# Shaping a nanobody against a bacterial response regulator

A tyrosine sits among aspartates and leucines on one helix of a response regulator from a Betaproteobacteria bacterium. This helix, a nearby loop and the start of another helix form most of the site that our nanobody covers.

Target sequence: MRVLVIEDNVDLRDYLRLALESQEYEVFTARNGQEALGYLNGHPVDVVLTDLFMPEMDGIETISTVRKQFPSVRVVAMSGRPGVDYLSVARELGVACTLRKPFEIDELLAALKNLQP

Starting nanobody: EVQLVESGGGLVEAGGSLRLSCVASGLTSPLFVMAWFRQVPGQEREFVSHIFWISGTTYYADSVKGRFTISRDNAKNAMYLQMNELKPDDTAVYYCAATRMVADDYNPPSAFRFWGQGTQVTVSS

The two are predicted to dock like this:
Amino acid sequence: MRVLVIEDNVDLRDYLRLALESQEYEVFTARNGQEALGYLNGHPVDVVLTDLFMPEMDGIETISTVRKQFPSVRVVAMSGRPGVDYLSVARELGVACTLRKPFEIDELLAALKNLQP
Amino acid sequence: EVQLVESGGGLVEAGGSLRLSCVASGLTSPLFVMAWFRQVPGQEREFVSHIFWISGTTYYADSVKGRFTISRDNAKNAMYLQMNELKPDDTAVYYCAATRMVADDYNPPSAFRFWGQGTQVTVSS
């Protein structure tokens, strides 16, 4: 299963990539939604794992664009923001799974396993 | 089972140095963050330093930056804290901590699942 990780924090992005590669996923990374959309235009991806808050493009806008332009791509959304429930907005956009930070890495691994055919 | 064992605490005069060690067992992959916290009786645990194990990237509390250095030895599954230019205000129980949680911030103790028993550092004036 091919996973595109969208995360602007280099340490968290590397952590997620290595965690997923240890489970034999084929992992690609992007720093923001614009970079991710560029990758999707040229490469097949099964799942997008995205943080909802990124500096250059809002994570909600990224999800909406992925859902419209790449409807076969499943989205897993992550958020740590208190207050406004951005994960509820992501669910209305049809993401396959939401994860509220902080979460155990095993929760992500279980969510991805449930998305495999 | 994850176990963390600290050592290297003791009594030292102000301006002196100590090196703390934390040996981890039961961490079956390198996918974790390790940290040092400290606690004065009656106060909450305070962030000192953390390290992303795979990348080696390090972070420090402002109060210790430039005086303390966190490091790791992958072969021994060990983390170290070199403490230089020690001050009486550095007196505390120092805890080793580890986590596999995905978080936005690893300064709060709540980001960490595994904790050692602590080692006392006492800095005399």
């Amino acid at each position: 299963m091919r996973v595109l990780v969208i995360e602007d924090n280099v340490d968290l992005r590397d952590y997620l990539r290595l965690a997923l590669e240890s489970q034999e996923y084929e992992v690609f990374t992007a720093r923001n939604g614009q970079e991710a959309l560029g990758y999707l235009n040229g490469h097949p991806v099964d799942v997008v794992l995205t943080d909802l808050f990124m500096p250059e493009m809002d994570g909600i806008e990224t999800i909406s664009t992925v859902r419209k332009q790449f409807p076969s791509v499943r989205v897993v959304a992550m958020s740590g923001r208190p207050g406004v429930d951005y994960l509820s907005v992501a669910r209305e956009l049809g993401v396959a799974c939401t994860l509220r930070k902080p979460f155990e890495i095993d929760e992500l691994l279980a969510a991805l396993k449930n998305l495999q055919p | 089972e994850v176990q963390l064992v600290e050592s290297g605490g003791g009594l030292v005069e102000a301006g002196g140095s100590l090196r703390l060690s934390c040996v981890a067992s039961g961490l079956t992959s390198p996918l974790f963050v390790m940290a040092w916290f400290r606690q004065v009786p009656g106060q909450e645990r305070e962030f000192v330093s953390h390290i992303f194990w795979i990348s080696g990237t390090t972070y420090y509390a402002d109060s210790v930056k430039g005086r303390f250095t966190i490091s790791r030895d992958n072969a021994k599954n060990a983390m170290y804290l070199q403490m230089n230019e020690l001050k009486p205000d550095d007196t505390a129980v120092y805890y080793c901590a580890a986590t596999r949680m995905v978080a936005d911030d690893y300064n709060p103790p709540s980001a960490f699942r595994f904790w050692g028993q602590g080692t006392q550092v006492t800095v005399s004036s």

Every structure here is predicted, and every verdict on binding is inferred from those structures, with nothing measured. Residues are numbered sequentially along each chain, not by an antibody scheme.

The tyrosine is target Y15. At the start, the binder's CDR1 and CDR2 loops lie against its helix, while CDR3 runs along target residues K101 to I105. Each design is compared with the parent, meaning the best design so far, and all substitutions are in the binder.

## Y59→D and D104→E

Combining Y59→D in CDR2 with D104→E in CDR3 leaves the design about as likely to bind, by the model. Y59 hydrogen-bonds to target D11, whereas the shorter aspartate finds no lasting partner. E104 behaves like D104, forming a salt bridge with target K101 while lying near the like charge of target D51. Neither substitution is kept.

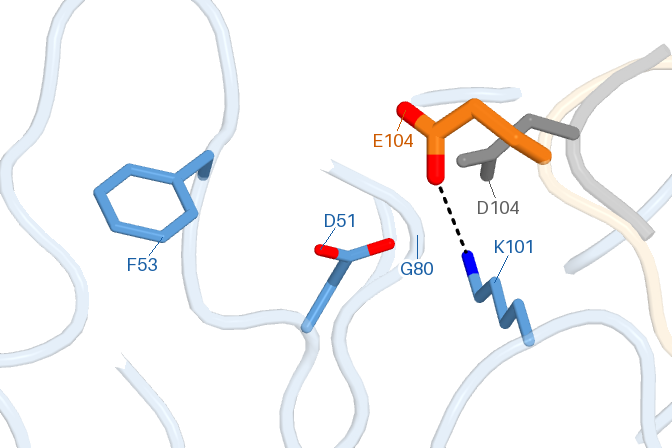
D104→E, with the old side chain in gray, the new one in orange and target D51, F53, G80 and K101 in blue. Only one of the repeated predictions is pictured each time, with dashes for its possible hydrogen bonds; the description keeps to bonds found in a majority of the models.

## S55→T and R100→F

With S55→T in CDR2 and R100→F in CDR3, the modelled chance of binding is essentially unchanged. T55 reaches target L18, where serine had no regular contact. F100 keeps the main-chain hydrogen bond with target I105 and also rests against that residue. Elsewhere, binder L31 and I54 gain contacts, but F52 leaves target D11. The parent stays.

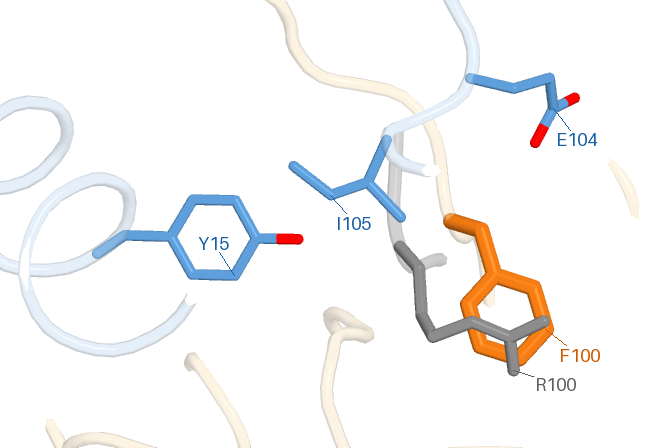
R100→F beside target Y15, E104 and I105.

## I54→S

I54→S, in CDR2, makes binding more likely, by the model. Isoleucine leans on target L18, while serine only grazes target D11, D14, Y15 and L18. CDR1 rearranges too: P30 takes over target L18 and F32 meets target D11 and L12, as L31 lets go of target Y15 and A19. Binder Y59 also loses its hydrogen bond. A small, polar residue may let both loops settle better on this partly acidic helix. This design becomes the parent.

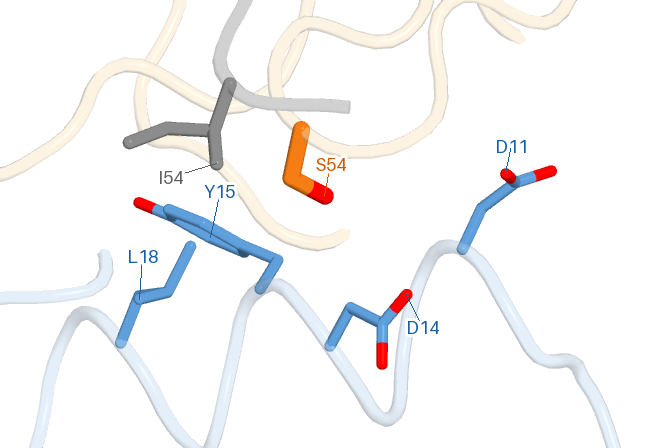
I54→S with target D11, D14, Y15 and L18.

## R100→F

On its own, R100→F in CDR3 leaves the model's verdict much the same. In this parent, arginine already lies against target I105 and has a backbone hydrogen bond to target Y15. Phenylalanine preserves both and adds a main-chain bond with target I105, suggesting that the positive charge is dispensable here. Arginine is retained.

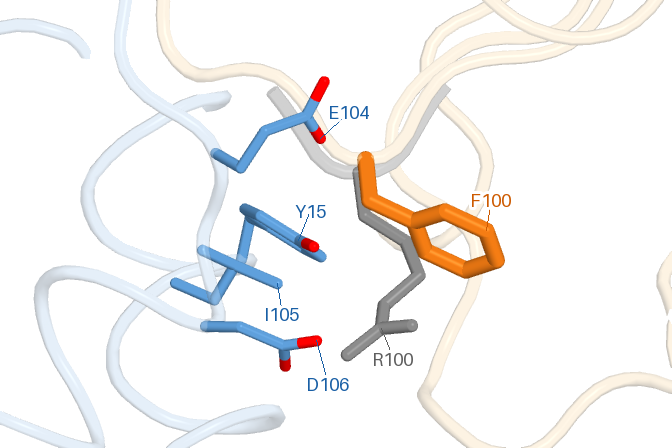
R100→F among target Y15, E104, I105 and D106.

## F32→E

The CDR1 substitution F32→E is about as likely to bind as the parent, by the model. The phenyl ring touches target D11, L12 and Y15, and glutamate keeps only the tyrosine contact. The ring's wider reach therefore seems to matter little. The parent is unchanged.

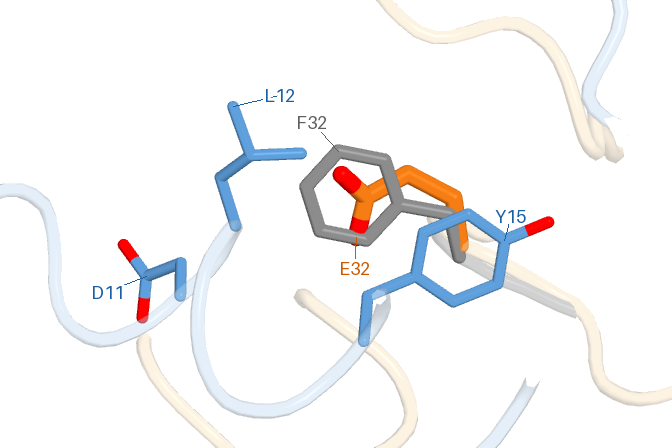
F32→E next to target D11, L12 and Y15.

## V102→M

The model finds V102→M, in CDR3, less likely to bind. Valine nestles against target L12, K101 and F103 and pairs its backbone with that of F103. Methionine keeps all of this and extends to target Y15 and L16. More contact is not necessarily a better fit: this hydrophobic patch may prefer a compact, branched side chain to a long, flexible one. Valine stays.

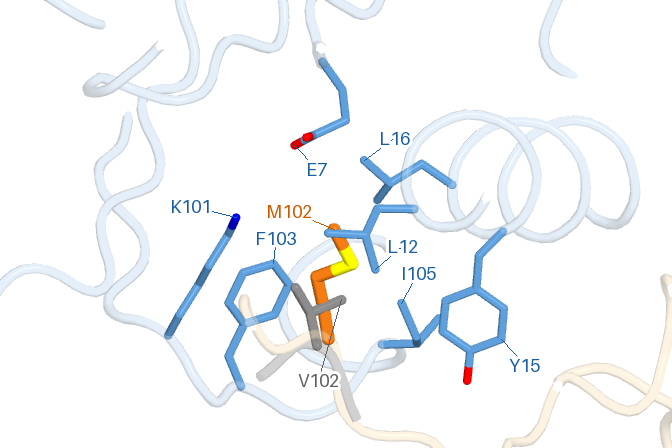
V102→M surrounded by target residues including L12, Y15, L16, K101 and F103.

## T57→L

T57→L in CDR2 lowers the modelled likelihood of binding. The threonine hydroxyl hydrogen-bonds to target D11, which leucine merely brushes. Binder P30 and F32 also lose helix contacts, while L31, F52 and Y59 gain some. Taking a polar partner away from a carboxylate is a plausible cost, and the substitution is dropped.

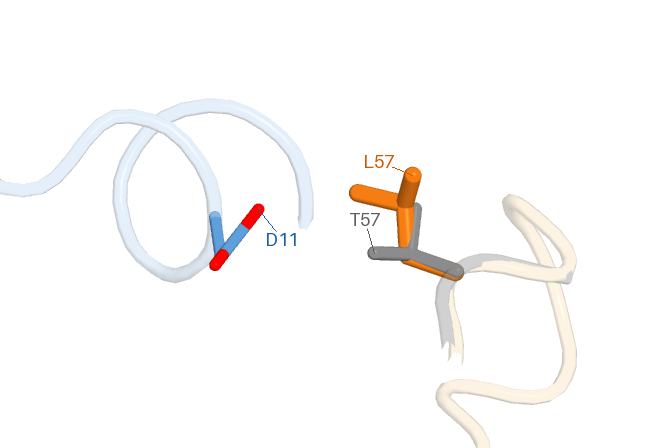
T57→L near target D11, with the old binder overlaid on the new pose.

## R113→H

After R113→H in CDR3, binding is neither more nor less likely, by the model. Arginine forms a salt bridge with target E104, and histidine instead sits against it and makes a hydrogen bond. Either kind of polar partner appears to serve. The parent keeps R113.

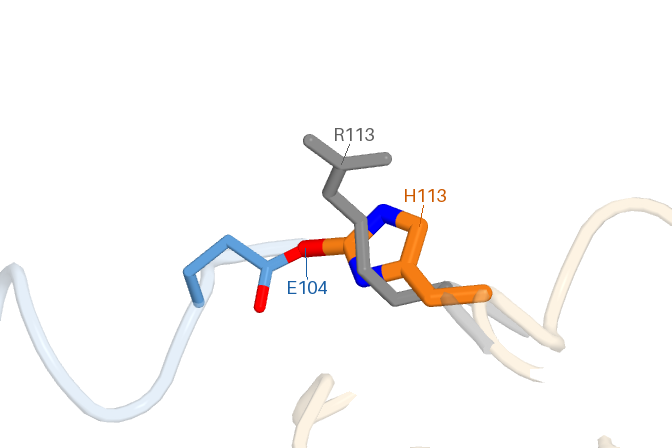
R113→H facing target E104.

## S54→L

S54→L gives a design that is less likely to bind, by the model. Where serine skimmed the helix, leucine in this CDR2 position presses on target L18, and the nanobody shifts. Binder P30 loses target L18, F32 loses target D11 and L12, and L31 regains its starting contacts. The resemblance to isoleucine suggests that hydrophobic bulk here imposes a poorer seating. Serine remains.

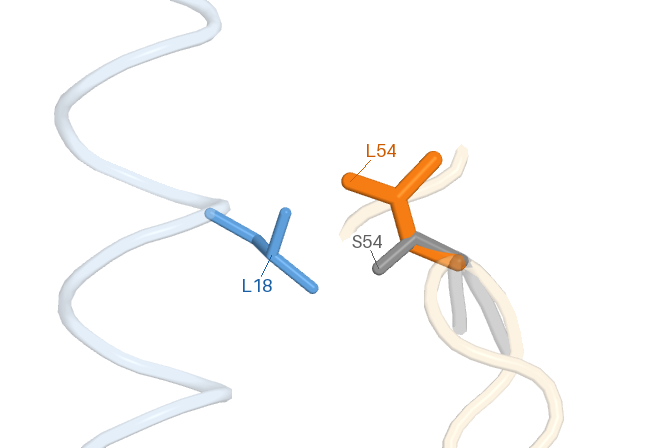
S54→L beside target L18, with the old binder overlaid on the new pose.

## S55→H

S55→H in CDR2 makes no real difference to the predicted chance of binding. Histidine preserves serine's hydrogen bond to target D11 and spreads over target D11, D14 and Y15. CDR1 trades P30 and F32 contacts for L31 contacts, much as with S54→L, so that exchange alone does not decide an outcome. The substitution is not carried forward.

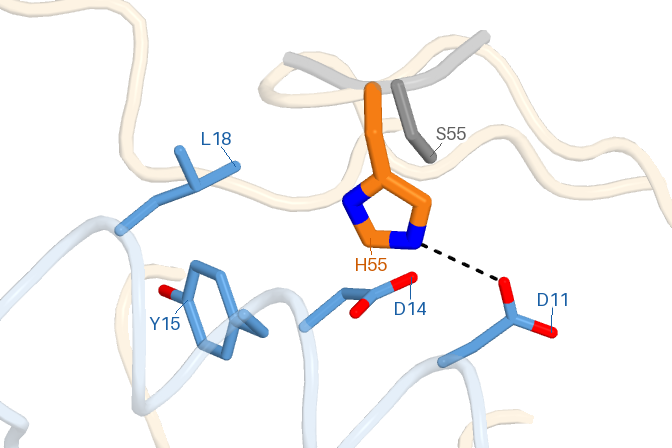
S55→H with target D11, D14, Y15 and L18, the old binder superimposed on the new pose.

## P30→W

By the model, P30→W in CDR1 is level with the parent. Proline rests on target L18 and A19. Tryptophan instead lies against target S22, Q23 and L109, with a hydrogen bond to S22 and a backbone hydrogen bond to target Y15. Binder S54 and T57 gain contacts as well. The new interactions may simply offset those given up, and proline stays.

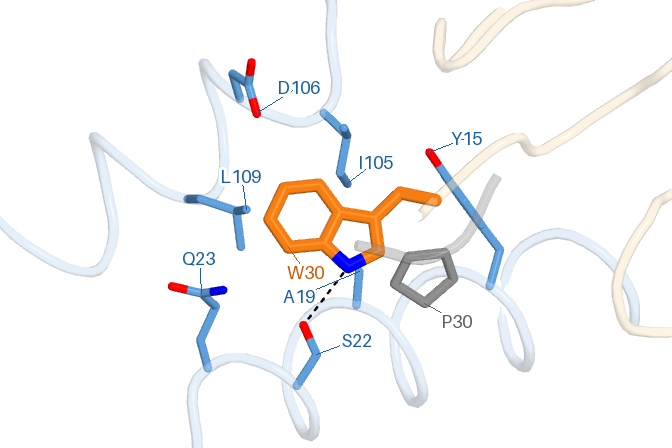
P30→W among target residues including Y15, A19, S22, Q23 and L109.

## A111→L

With A111→L in CDR3, the design is more likely to bind, by the model. Alanine has no consistent contact, but leucine reaches the ring of target P102. Binder S55 and T57 also settle against target D11. Covering a nonpolar proline with a nonpolar side chain, without giving up existing contacts, probably explains the gain. This is the new parent.

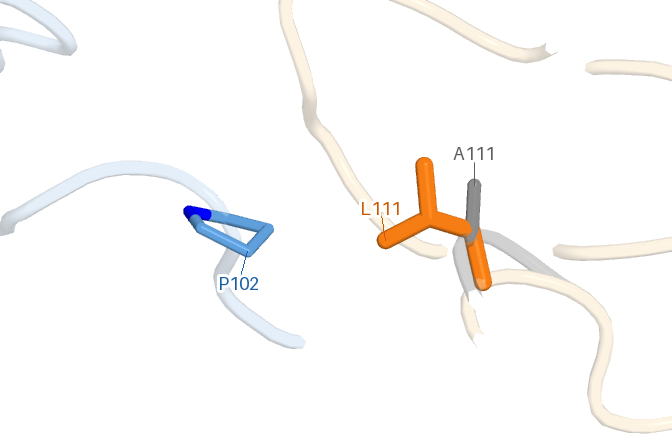
A111→L beside target P102.

## A103→K

A103→K, also in CDR3, makes binding far less likely, by the model. Alanine lightly touches target K101 and P102, and lysine lies against P102. Binder P30 and F32 lose helix contacts while L31 and F52 gain others. Added bulk and a positive charge near target K101 could be responsible, though the contacts alone do not explain so large a drop. Alanine is retained.

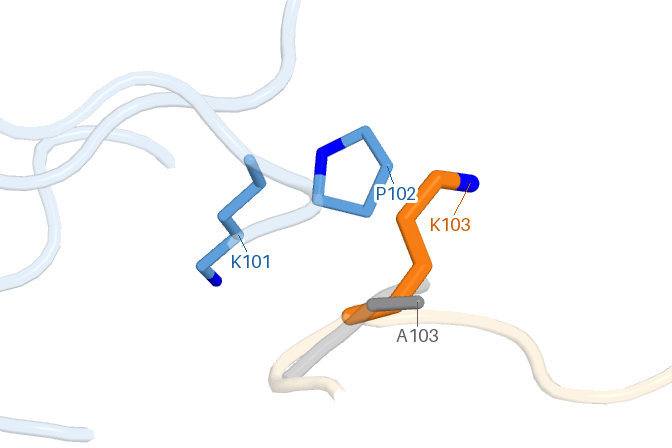
A103→K next to target K101 and P102.

## S54→M

The modelled chance of binding falls with S54→M in CDR2. Serine's glancing contacts give way to methionine resting on target L18, and the pose moves. Binder P30 loses target Y15 and L18, and F32 loses target D11, although L31, F52 and R100 make new contacts. Isoleucine, leucine and methionine all trail serine, which points to hydrophobic bulk as the problem, whether branched or not. The parent stands.

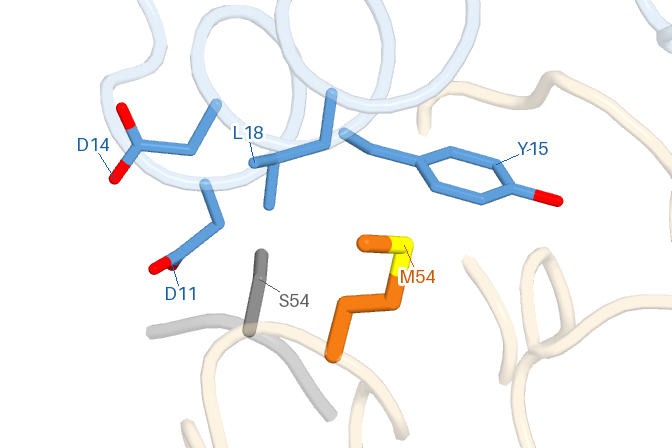
S54→M with target D11, D14, Y15 and L18.

## F32→P and S55→T

Together, F32→P in CDR1 and S55→T in CDR2 make the design more likely to bind, by the model. Proline keeps the contact with target Y15 but gives up target D11 and L12. Threonine retains serine's hydrogen bond and packing with target D11 and also reaches target D14.

Binder S54 now hydrogen-bonds to target D14, R100 pairs its backbone with target I105, and V102 trades target K101 for I105. Binder P30 loses its backbone bond to target Y15. Closer engagement of the aspartates may help, but neither substitution is tested alone, so the credit belongs to the pair. Both are kept.

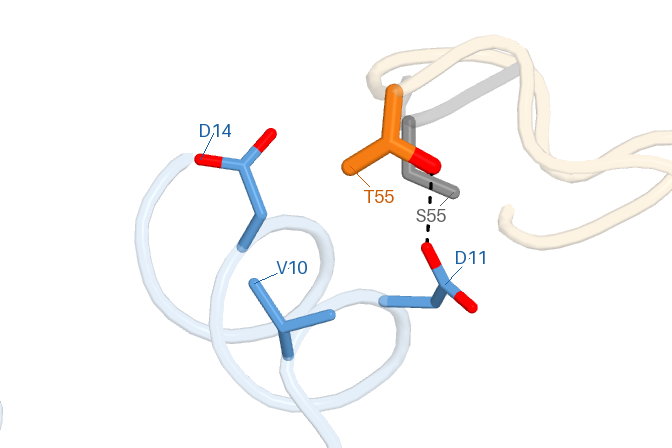
S55→T near target V10, D11 and D14.

## The resulting design

The best design overall carries F32→P, I54→S, S55→T and A111→L. By the model, it is far more likely to bind than the starting nanobody, and its interface is predicted with confidence.

Final sequence: EVQLVESGGGLVEAGGSLRLSCVASGLTSPLPVMAWFRQVPGQEREFVSHIFWSTGTTYYADSVKGRFTISRDNAKNAMYLQMNELKPDDTAVYYCAATRMVADDYNPPSLFRFWGQGTQVTVSS

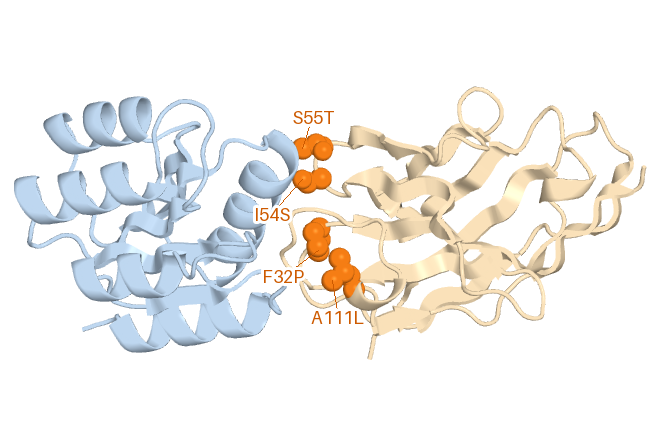
The whole final complex, with the target in pale blue, the binder in pale orange and the side chains that differ from the start as orange spheres.

## What this target wants from a binder

Along the target's loop, the predictions favor a CDR3 that combines backbone pairing with well-sized nonpolar side chains. Binder R100 and V102 make main-chain hydrogen bonds with target I105 and F103, respectively. Binder M101 lies along target P102 to E104, V102 fits against target L12 and L16, and L111 covers target P102. Binder D104 and R113 add salt bridges to target K101 and E104, with glutamate at 104 and histidine at 113 appearing tolerable.

On the helix bearing target Y15, they favor small hydroxyl side chains in CDR2: S54 for target D14, and T55 and T57 for target D11. Binder P30 and P32 supply nonpolar contact around the tyrosine, though both positions accept other residues, as do 55 and 100.

The predictions argue against a bulky hydrophobic residue at binder position 54, leucine in place of the hydrogen-bonding threonine at 57, methionine in place of the compact valine at 102 and, above all, lysine in place of the small alanine at 103.